Designing a minibinder against a Dialister methyltransferase

The target is methylated-DNA--[protein]-cysteine S-methyltransferase from Dialister, a member of a family of DNA repair proteins. Its site combines helix surfaces with neighbouring loops, and the binder is a helical protein of 76 residues.

Target sequence: MKKSCVIQVPCGKLKITATGTHIIRCDWVDDIVVPPSTLLLKKAVYQINEYFNRERKIFELPLEMKGSAFEESVWNIIASIPYGKTVSYSEIARKIGNSNAVRAVGNACGHNPISIIVPCHRVTAKNNNGGYTGGIHLKYALWDVEQIKGKGR

Starting binder: SLEERVEEAFRRAKGNPVALQMIVEEEGLMDDPEAEREAARIMVRLLRERMGDYAEEYVEQLMEAYRRRKRERAAR

Co-folded model of the target and the binder:
Amino acid sequence: MKKSCVIQVPCGKLKITATGTHIIRCDWVDDIVVPPSTLLLKKAVYQINEYFNRERKIFELPLEMKGSAFEESVWNIIASIPYGKTVSYSEIARKIGNSNAVRAVGNACGHNPISIIVPCHRVTAKNNNGGYTGGIHLKYALWDVEQIKGKGR
Amino acid sequence: SLEERVEEAFRRAKGNPVALQMIVEEEGLMDDPEAEREAARIMVRLLRERMGDYAEEYVEQLMEAYRRRKRERAAR
Repeated sequence: MKKSCVIQVPCGKLKITATGTHIIRCDWVDDIVVPPSTLLLKKAVYQINEYFNRERKIFELPLEMKGSAFEESVWNIIASIPYGKTVSYSEIARKIGNSNAVRAVGNACGHNPISIIVPCHRVTAKNNNGGYTGGIHLKYALWDVEQIKGKGR
Repeated sequence: SLEERVEEAFRRAKGNPVALQMIVEEEGLMDDPEAEREAARIMVRLLRERMGDYAEEYVEQLMEAYRRRKRERAAR
């Protein structure tokens, strides 16, 4: 039994999807606002609002991410990047034991099911700021919340 | 021992740092200041394999969140 809401945040709209027990998606959308209908969704909205107010650095929500074993290993490393810090695609590839998998790591980052809460916006390329699903302006908005500078900013 | 219990929580959390913190807190493994400090040191050690040099910073952020929740409960 899945439920969703759509909320406005400073840089766009987020659709948050949960089961009765776990958050499973957070997507950038252009949908009509729909209020949270479950306690878990209300908790997620509350924490996301705190994040954008710079009052929260750690999301304390039950997450369930489904993907390939490779994707899940990448997302687990991404989940471990502290607020305000960045890690390159090549560093992640090295940590998963395959320094040649940089492009595949980038693809896994783009397939992140739970935006913001699993912080793929904290991942960069070695020599540039990297990309972001939904557009680079969203990545920079999240960087502004966390006071991450990046190149050319 | 505290170390054994935090290590078991780490296995139950499957290495997830937020889940680890929640299990450690739920089982009362940080109920006094010395237990809190020792649990934090053990969590840094366990998370270093996954997080490397960021383990200390991440645990610091987790403990800040924990202390915030403690203050909020005490204010009720």

The site centres on two stretches of the target, E55 to E60 and N76 to V87, which the binder meets mainly with its fourth helix. All structures and binding effects here are computational predictions rather than laboratory measurements. Every change is made to the binder, and each design is compared with the working design, the best so far, which it replaces only by outperforming it.

1. What do P17I and Q61R do to the starting binder? Binder P17 grazes target S80, while binder Q61 lies against target I58, P82 and Y83 and hydrogen-bonds to the Y83 backbone. The design underperforms in silico and has no reliable placement on the target. Arginine may be too long to preserve that bond, though the lost proline could also matter.

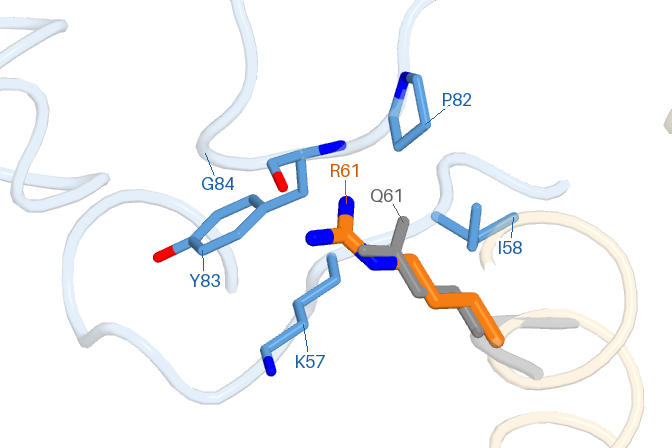
Q61R laid onto the earlier pose near target I58, P82 and Y83, with the old side chain gray, the new one orange and target residues blue. In every panel, a dashed line is a polar contact in that particular model; the text counts only contacts that most of the models share.

2. How does R50L fare? Binder R50, in the third helix, brushes target N76, S80 and K95. Predicted affinity is essentially unchanged, and the working design stays. Leucine lightly meets target I77, S80 and K95, with small contact gains and losses elsewhere. The arginine's charge seems to contribute little.

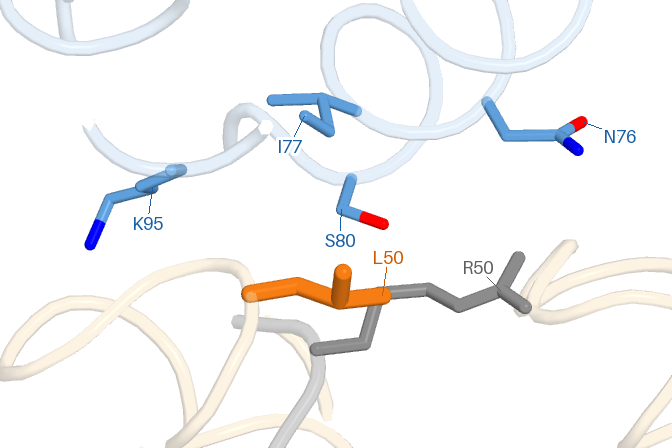
R50L beside target N76, I77, S80 and K95.

3. What comes of M51I with L62Q? Binder M51 rests on target S80, and binder L62 on target I58. Predicted affinity falls, and the binding position becomes uncertain. Putting a polar amide against the target's isoleucine is a plausible cost, but the two changes cannot be separated.

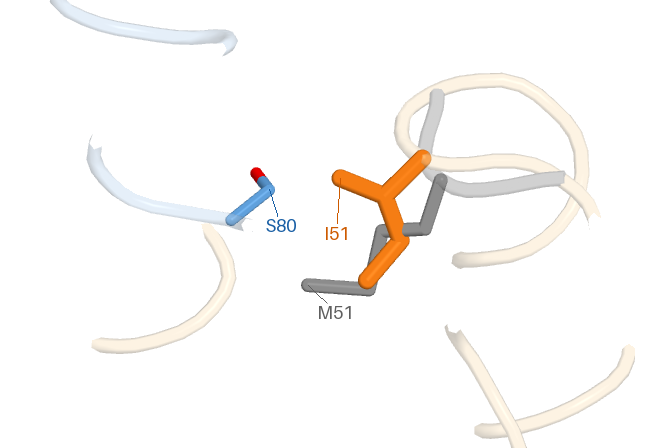
M51I laid onto the earlier pose beside target S80.

4. What happens with E49P? Binder E49, in the third helix, has no lasting contact with the target. This design underperforms in silico, with no dependable pose. Contacts do not explain why, although proline can disturb a helix.

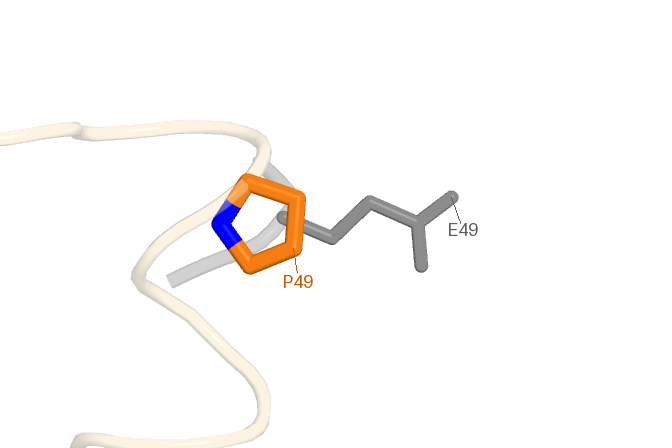
E49P, with no target residue close enough to draw.

5. What is the effect of R50V and E64Q? Binder R50 skims target N76, S80 and K95, and binder E64 skims target K57. Predicted affinity drops, and the complex is poorly defined. Valine is less suited to helices, and glutamine gives up a negative charge near a lysine, so either could contribute.

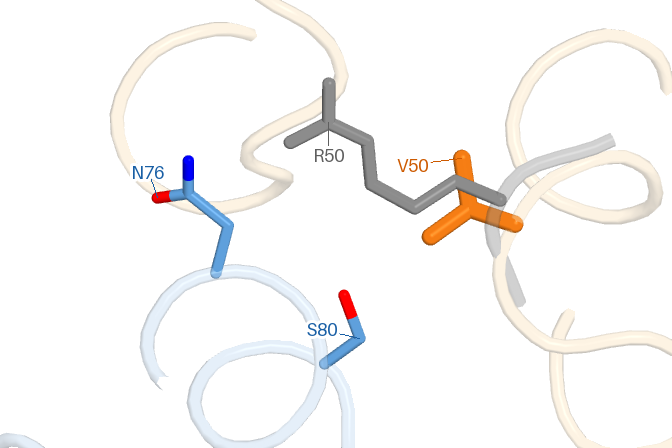
R50V near target N76 and S80.

6. How do M22Q and E49P act together? Neither binder M22, in the second helix, nor binder E49 holds a contact with the target. The pair outperforms in silico and becomes the working design. Binder Q22 just reaches target E60, P49 stays clear, and binder Q61 gains contact with target K57. Since E49P alone underperforms, M22Q appears to make the difference, at least alongside proline, perhaps because an amide suits the nearby glutamate.

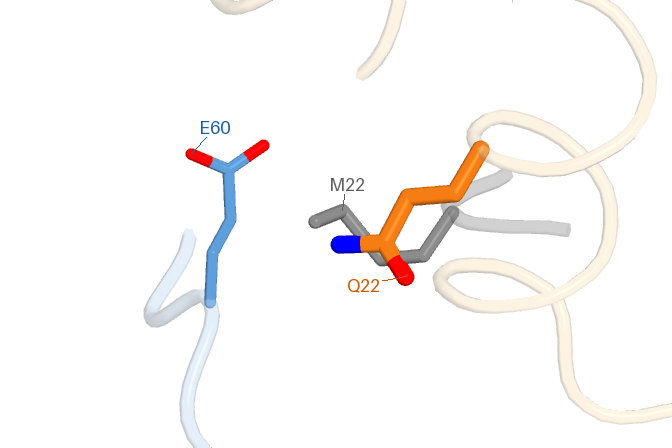
M22Q near target E60.

7. What follows from E57Q and Q61R? Binder E57 lies on target P82 and K85. Binder Q61 contacts target K57, I58, P82 and Y83 and bonds to the Y83 backbone. Predicted affinity falls sharply, and no trustworthy pose emerges. Both changes make the binder more positive near target lysines, and arginine may again disrupt the backbone bond.

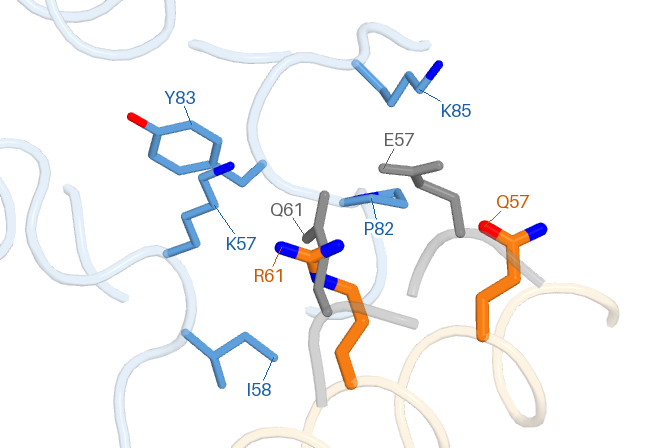
Q61R and E57Q beside target K57, I58, P82, Y83 and K85.

8. Where do Y58H and R69Q lead? Binder Y58 sits against target I58, S80, I81 and P82 and hydrogen-bonds to the A79 backbone, while binder R69 forms a salt bridge with target E60. The design underperforms badly in silico, and its placement is unresolved. Histidine may be too short to reach A79, and neutral glutamine cannot form the salt bridge.

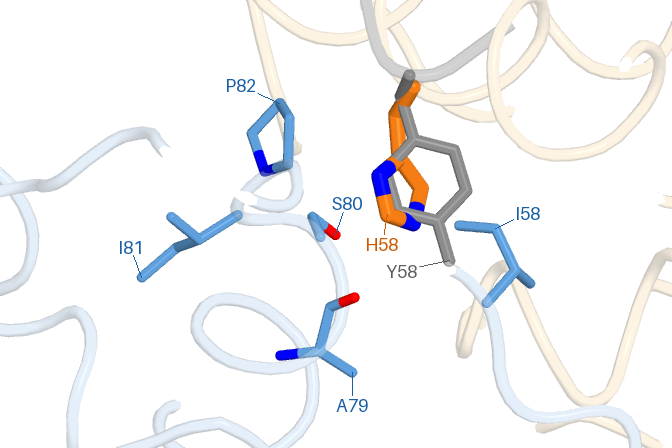
Y58H among target I58, A79, S80, I81 and P82.

9. What do V18K, E64M and A65S do? All three binder positions make only light contact: V18 with target I58, F59 and E60, E64 with target K57, and A65 with target E60. Predicted affinity falls steeply, leaving no credible pose. Lysine may be awkward so close to hydrophobic target residues, but no single change can be blamed.

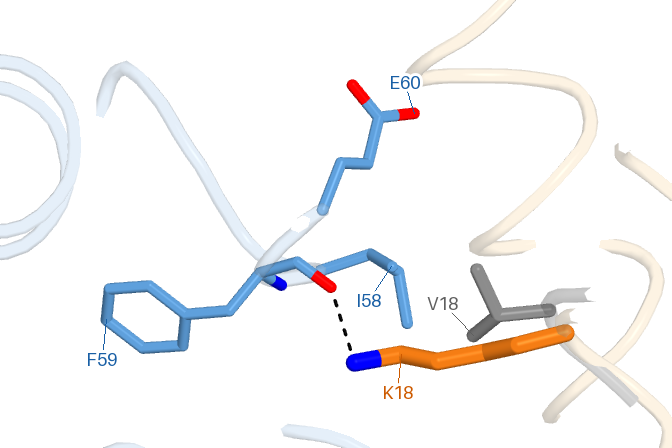
V18K near target I58, F59 and E60.

10. How does M51V compare? Binder M51 leans on target S80. Predicted affinity rises, and the change joins the working design. Valine keeps the same contact, so the contacts alone do not explain the gain. A short, less flexible side chain may fit more easily against this helix.

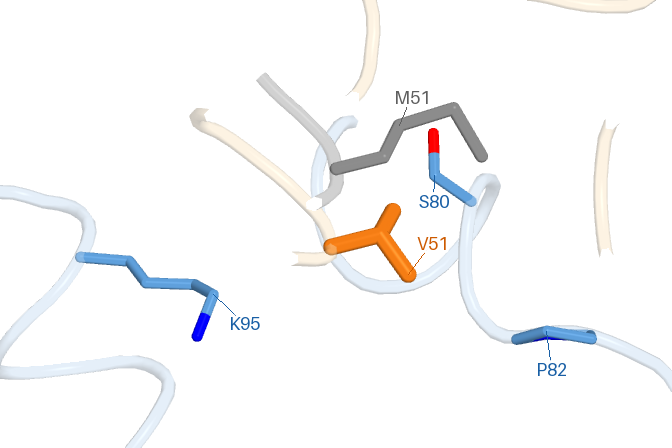
M51V near target S80, P82 and K95.

11. What results from Y54S, Y58S and R69Y? Binder Y54 covers target P82, K85 and V87. Binder Y58 meets target I58, S80 and P82 and bonds to the A79 backbone, and binder R69 pairs with target E60. In silico the design underperforms by a wide margin and finds no settled position. The serines probably leave much of the surface around target P82 uncovered, and tyrosine lacks the charge to pair with E60.

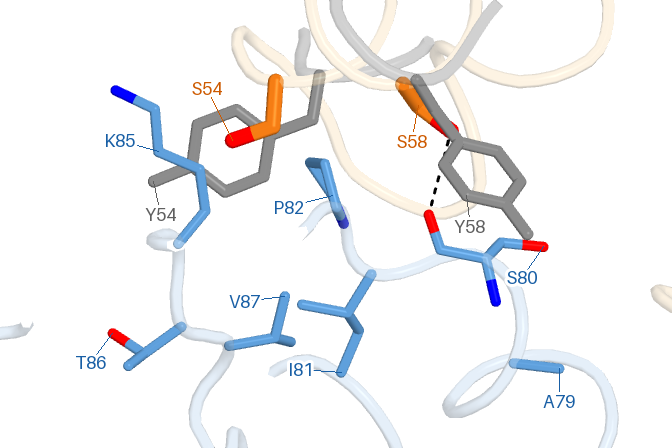
Y58S and Y54S beside target A79 to P82 and K85 to V87.

12. What does R50E bring? Binder R50 lightly touches target N76, I77, S80 and K95. Predicted affinity falls. The glutamate rests on target I77 and makes a hydrogen bond involving backbone with target K95, while binder V18 and R48 gain contacts. However, binder Y58 loses its bond to the target A79 backbone, suggesting a shift that costs more than it gains.

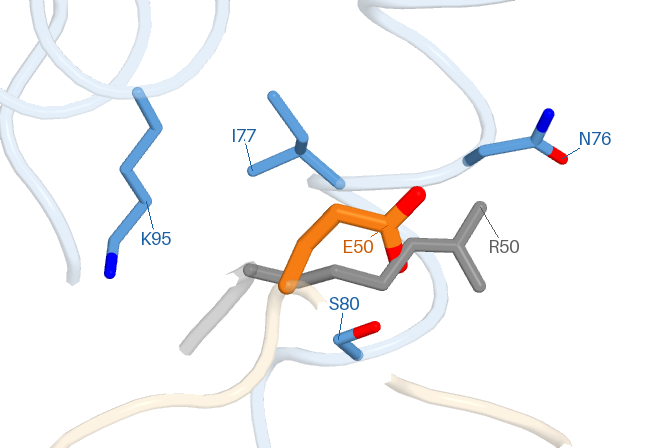
R50E beside target N76, I77, S80 and K95.

13. How do R50H, Y58F and A65F turn out? Binder R50 grazes target N76, I77, S80 and K95. Binder Y58 lies on target I58, S80 and P82 and bonds to the A79 backbone, and binder A65 sits against target I58. Predicted affinity drops heavily, with no convincing pose. Phenylalanine at 58 lacks the hydroxyl for that bond, and at 65 it may crowd a space that alanine fits.

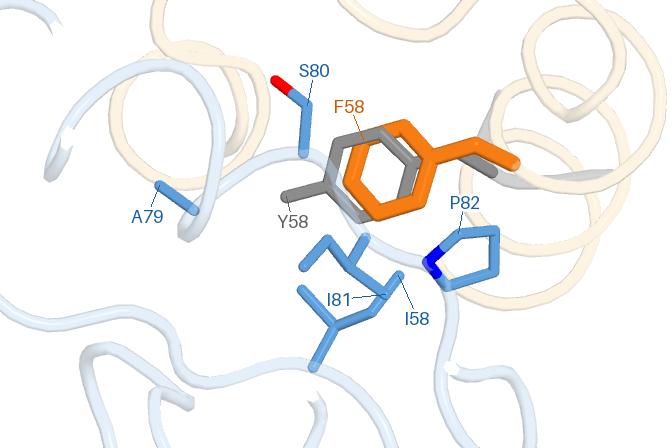
Y58F among target I58, A79, S80, I81 and P82.

14. What happens with P49K and V51R? Binder P49 brushes target K95, and binder V51 rests on target S80. The design underperforms in silico. Binder K49 makes no lasting contact, while R51 lies along target N76, I77 and S80 and hydrogen-bonds to S80 and the N76 backbone. Binder D53 also comes near the like-charged target E91. That repulsion, or the cost of confining a long charged side chain, may outweigh the new bonds.

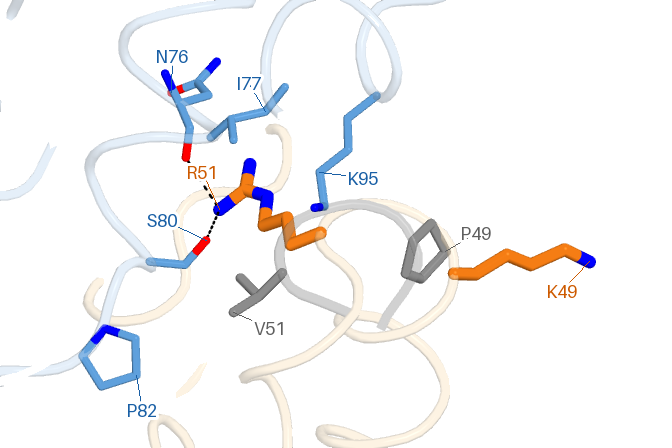
V51R and P49K near target N76, I77, S80, P82 and K95.

15. What is the effect of R50K with R68M? Binder R50 skims target N76, I77, S80 and K95. Binder R68 forms a salt bridge with target E50 and bonds to the target E55 backbone, despite lying near the positive target R56. Predicted affinity declines. Lysine keeps the same light contacts, but methionine no longer engages the target, making R68M the likelier cause.

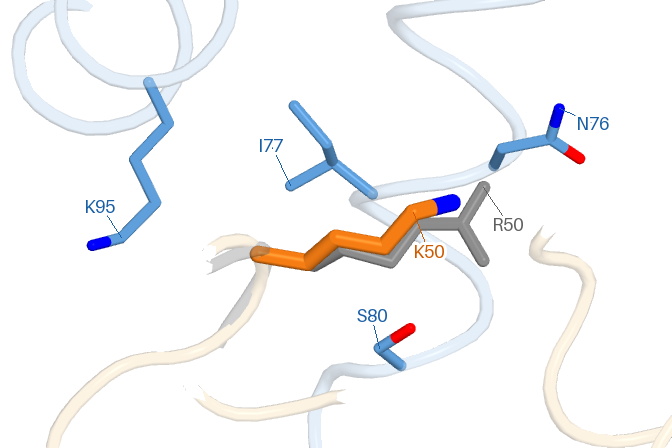
R50K beside target N76, I77, S80 and K95.

16. How do A35D and Y58K fare? Binder A35, in the third helix, has no regular target contact. Binder Y58 touches target I58, S80 and P82 and bonds to the A79 backbone. Predicted affinity rises markedly, and both changes enter the working design. Binder D35 stays out of contact. Binder K58 keeps the A79 bond and the contacts with S80 and P82, although it approaches the positive target R122. A long, flexible hydrogen-bond donor may suit this spot better than a ring, but an indirect contribution from D35 remains possible.

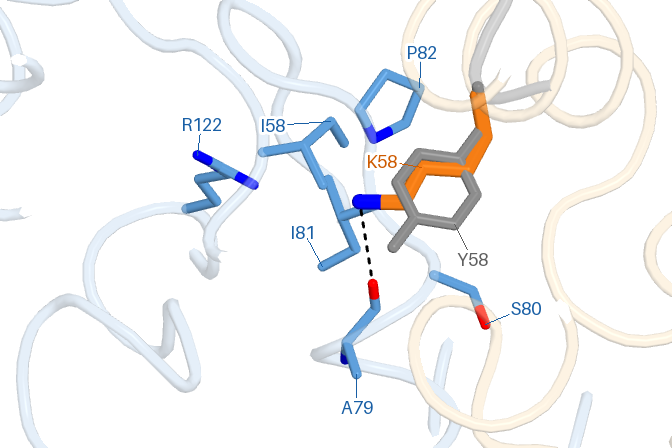
Y58K among target I58, A79 to P82 and R122.

17. What comes of L62I, Y66F and R69E? Binder L62 lies on target I58, binder Y66 grazes target E60, and binder R69 forms a salt bridge with that same glutamate. The design underperforms severely in silico and cannot be placed with confidence. Turning an attraction to E60 into a repulsion is the likeliest reason, though the other changes may add to it.

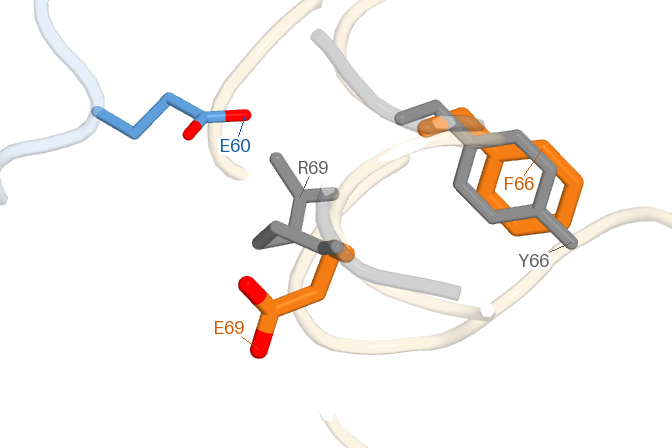
R69E and Y66F laid onto the earlier pose beside target E60.

18. What do G15R, D32T and R50L do? Binder G15, in a loop, brushes target N76 and S80. Binder D32, also in a loop, has no stable target contact, and binder R50 rests on target I77. This design outperforms in silico, so all three changes are carried forward. Binder R15 grazes target N76, T32 stays clear, and L50 lies on I77. Leucine is a natural partner for isoleucine, but R50L alone makes little difference in design 2, so the source of the gain is unclear.

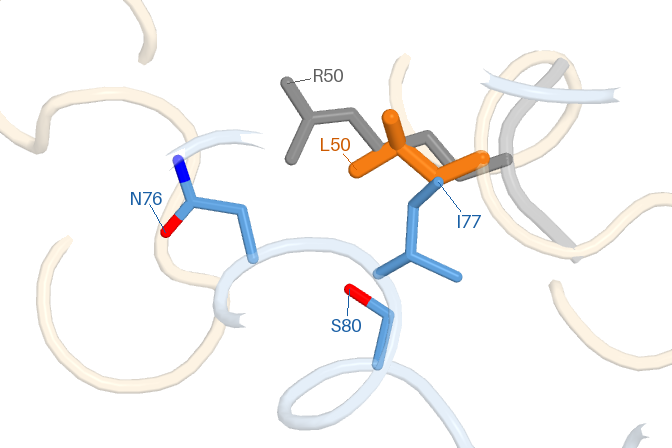
R50L beside target N76, I77 and S80.

19. How does Y66V compare? Binder Y66 only just reaches target E60. Predicted affinity falls, and the working design is retained. Valine keeps that faint contact, while binder K14 gains a salt bridge with target E72, and binder P17 and V18 meet target N76 and L63. These gains do not explain the decline, which may reflect poorer support for the binder's fourth helix.

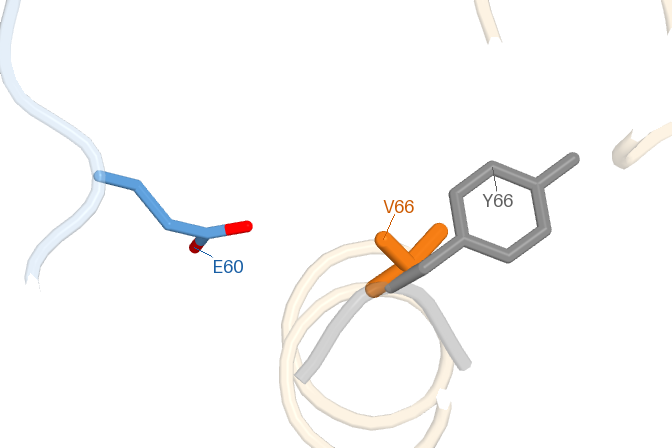
Y66V near target E60.

The best overall is design 18, which far outperforms the starting binder in silico and has a confidently predicted interface. It carries G15R, M22Q, D32T, A35D, E49P, R50L, M51V and Y58K.

Final binder: SLEERVEEAFRRAKRNPVALQQIVEEEGLMDTPEDEREAARIMVRLLRPLVGDYAEEKVEQLMEAYRRRKRERAAR

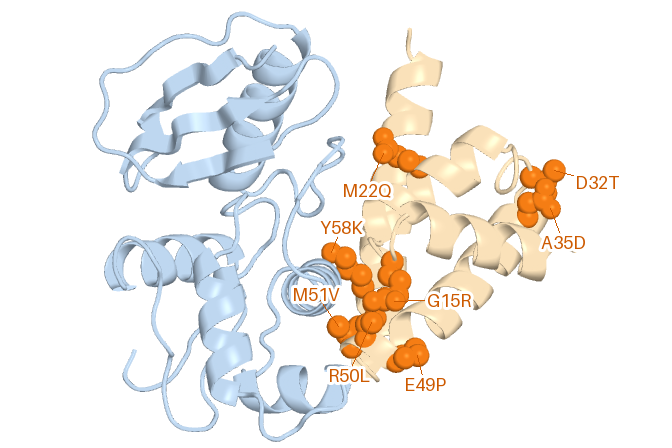
The final complex, with the target pale blue, the binder pale orange and side chains that differ from the start as orange spheres.

The predictions favor a binder whose fourth helix covers target P82 and I58 and hydrogen-bonds to the exposed backbone nearby. Binder Y54 supplies a broad ring over target P82, K85 and V87 and bonds to the T86 backbone. Position 58 favors a long donor that reaches the target A79 backbone, with lysine in the best design, and Q61 offers an amide to the target Y83 backbone. Hydrophobic binder L62 and small A65 sit against target I58.

Around this centre, the predictions favor complementary charges: binder E57 for target K85, R68 for target E50, and R69 for target E60. On the third helix, compact V51 suits target S80 and I81, while L50 is an acceptable partner for target I77.

Designs that remove these salt bridges, shrink binder Y54, or place arginine at binder position 51 or 61 all underperform in silico, though each carries other changes too. The predictions also disfavor glutamate at binder position 50 and valine at 66, where added contacts come with lower predicted affinity.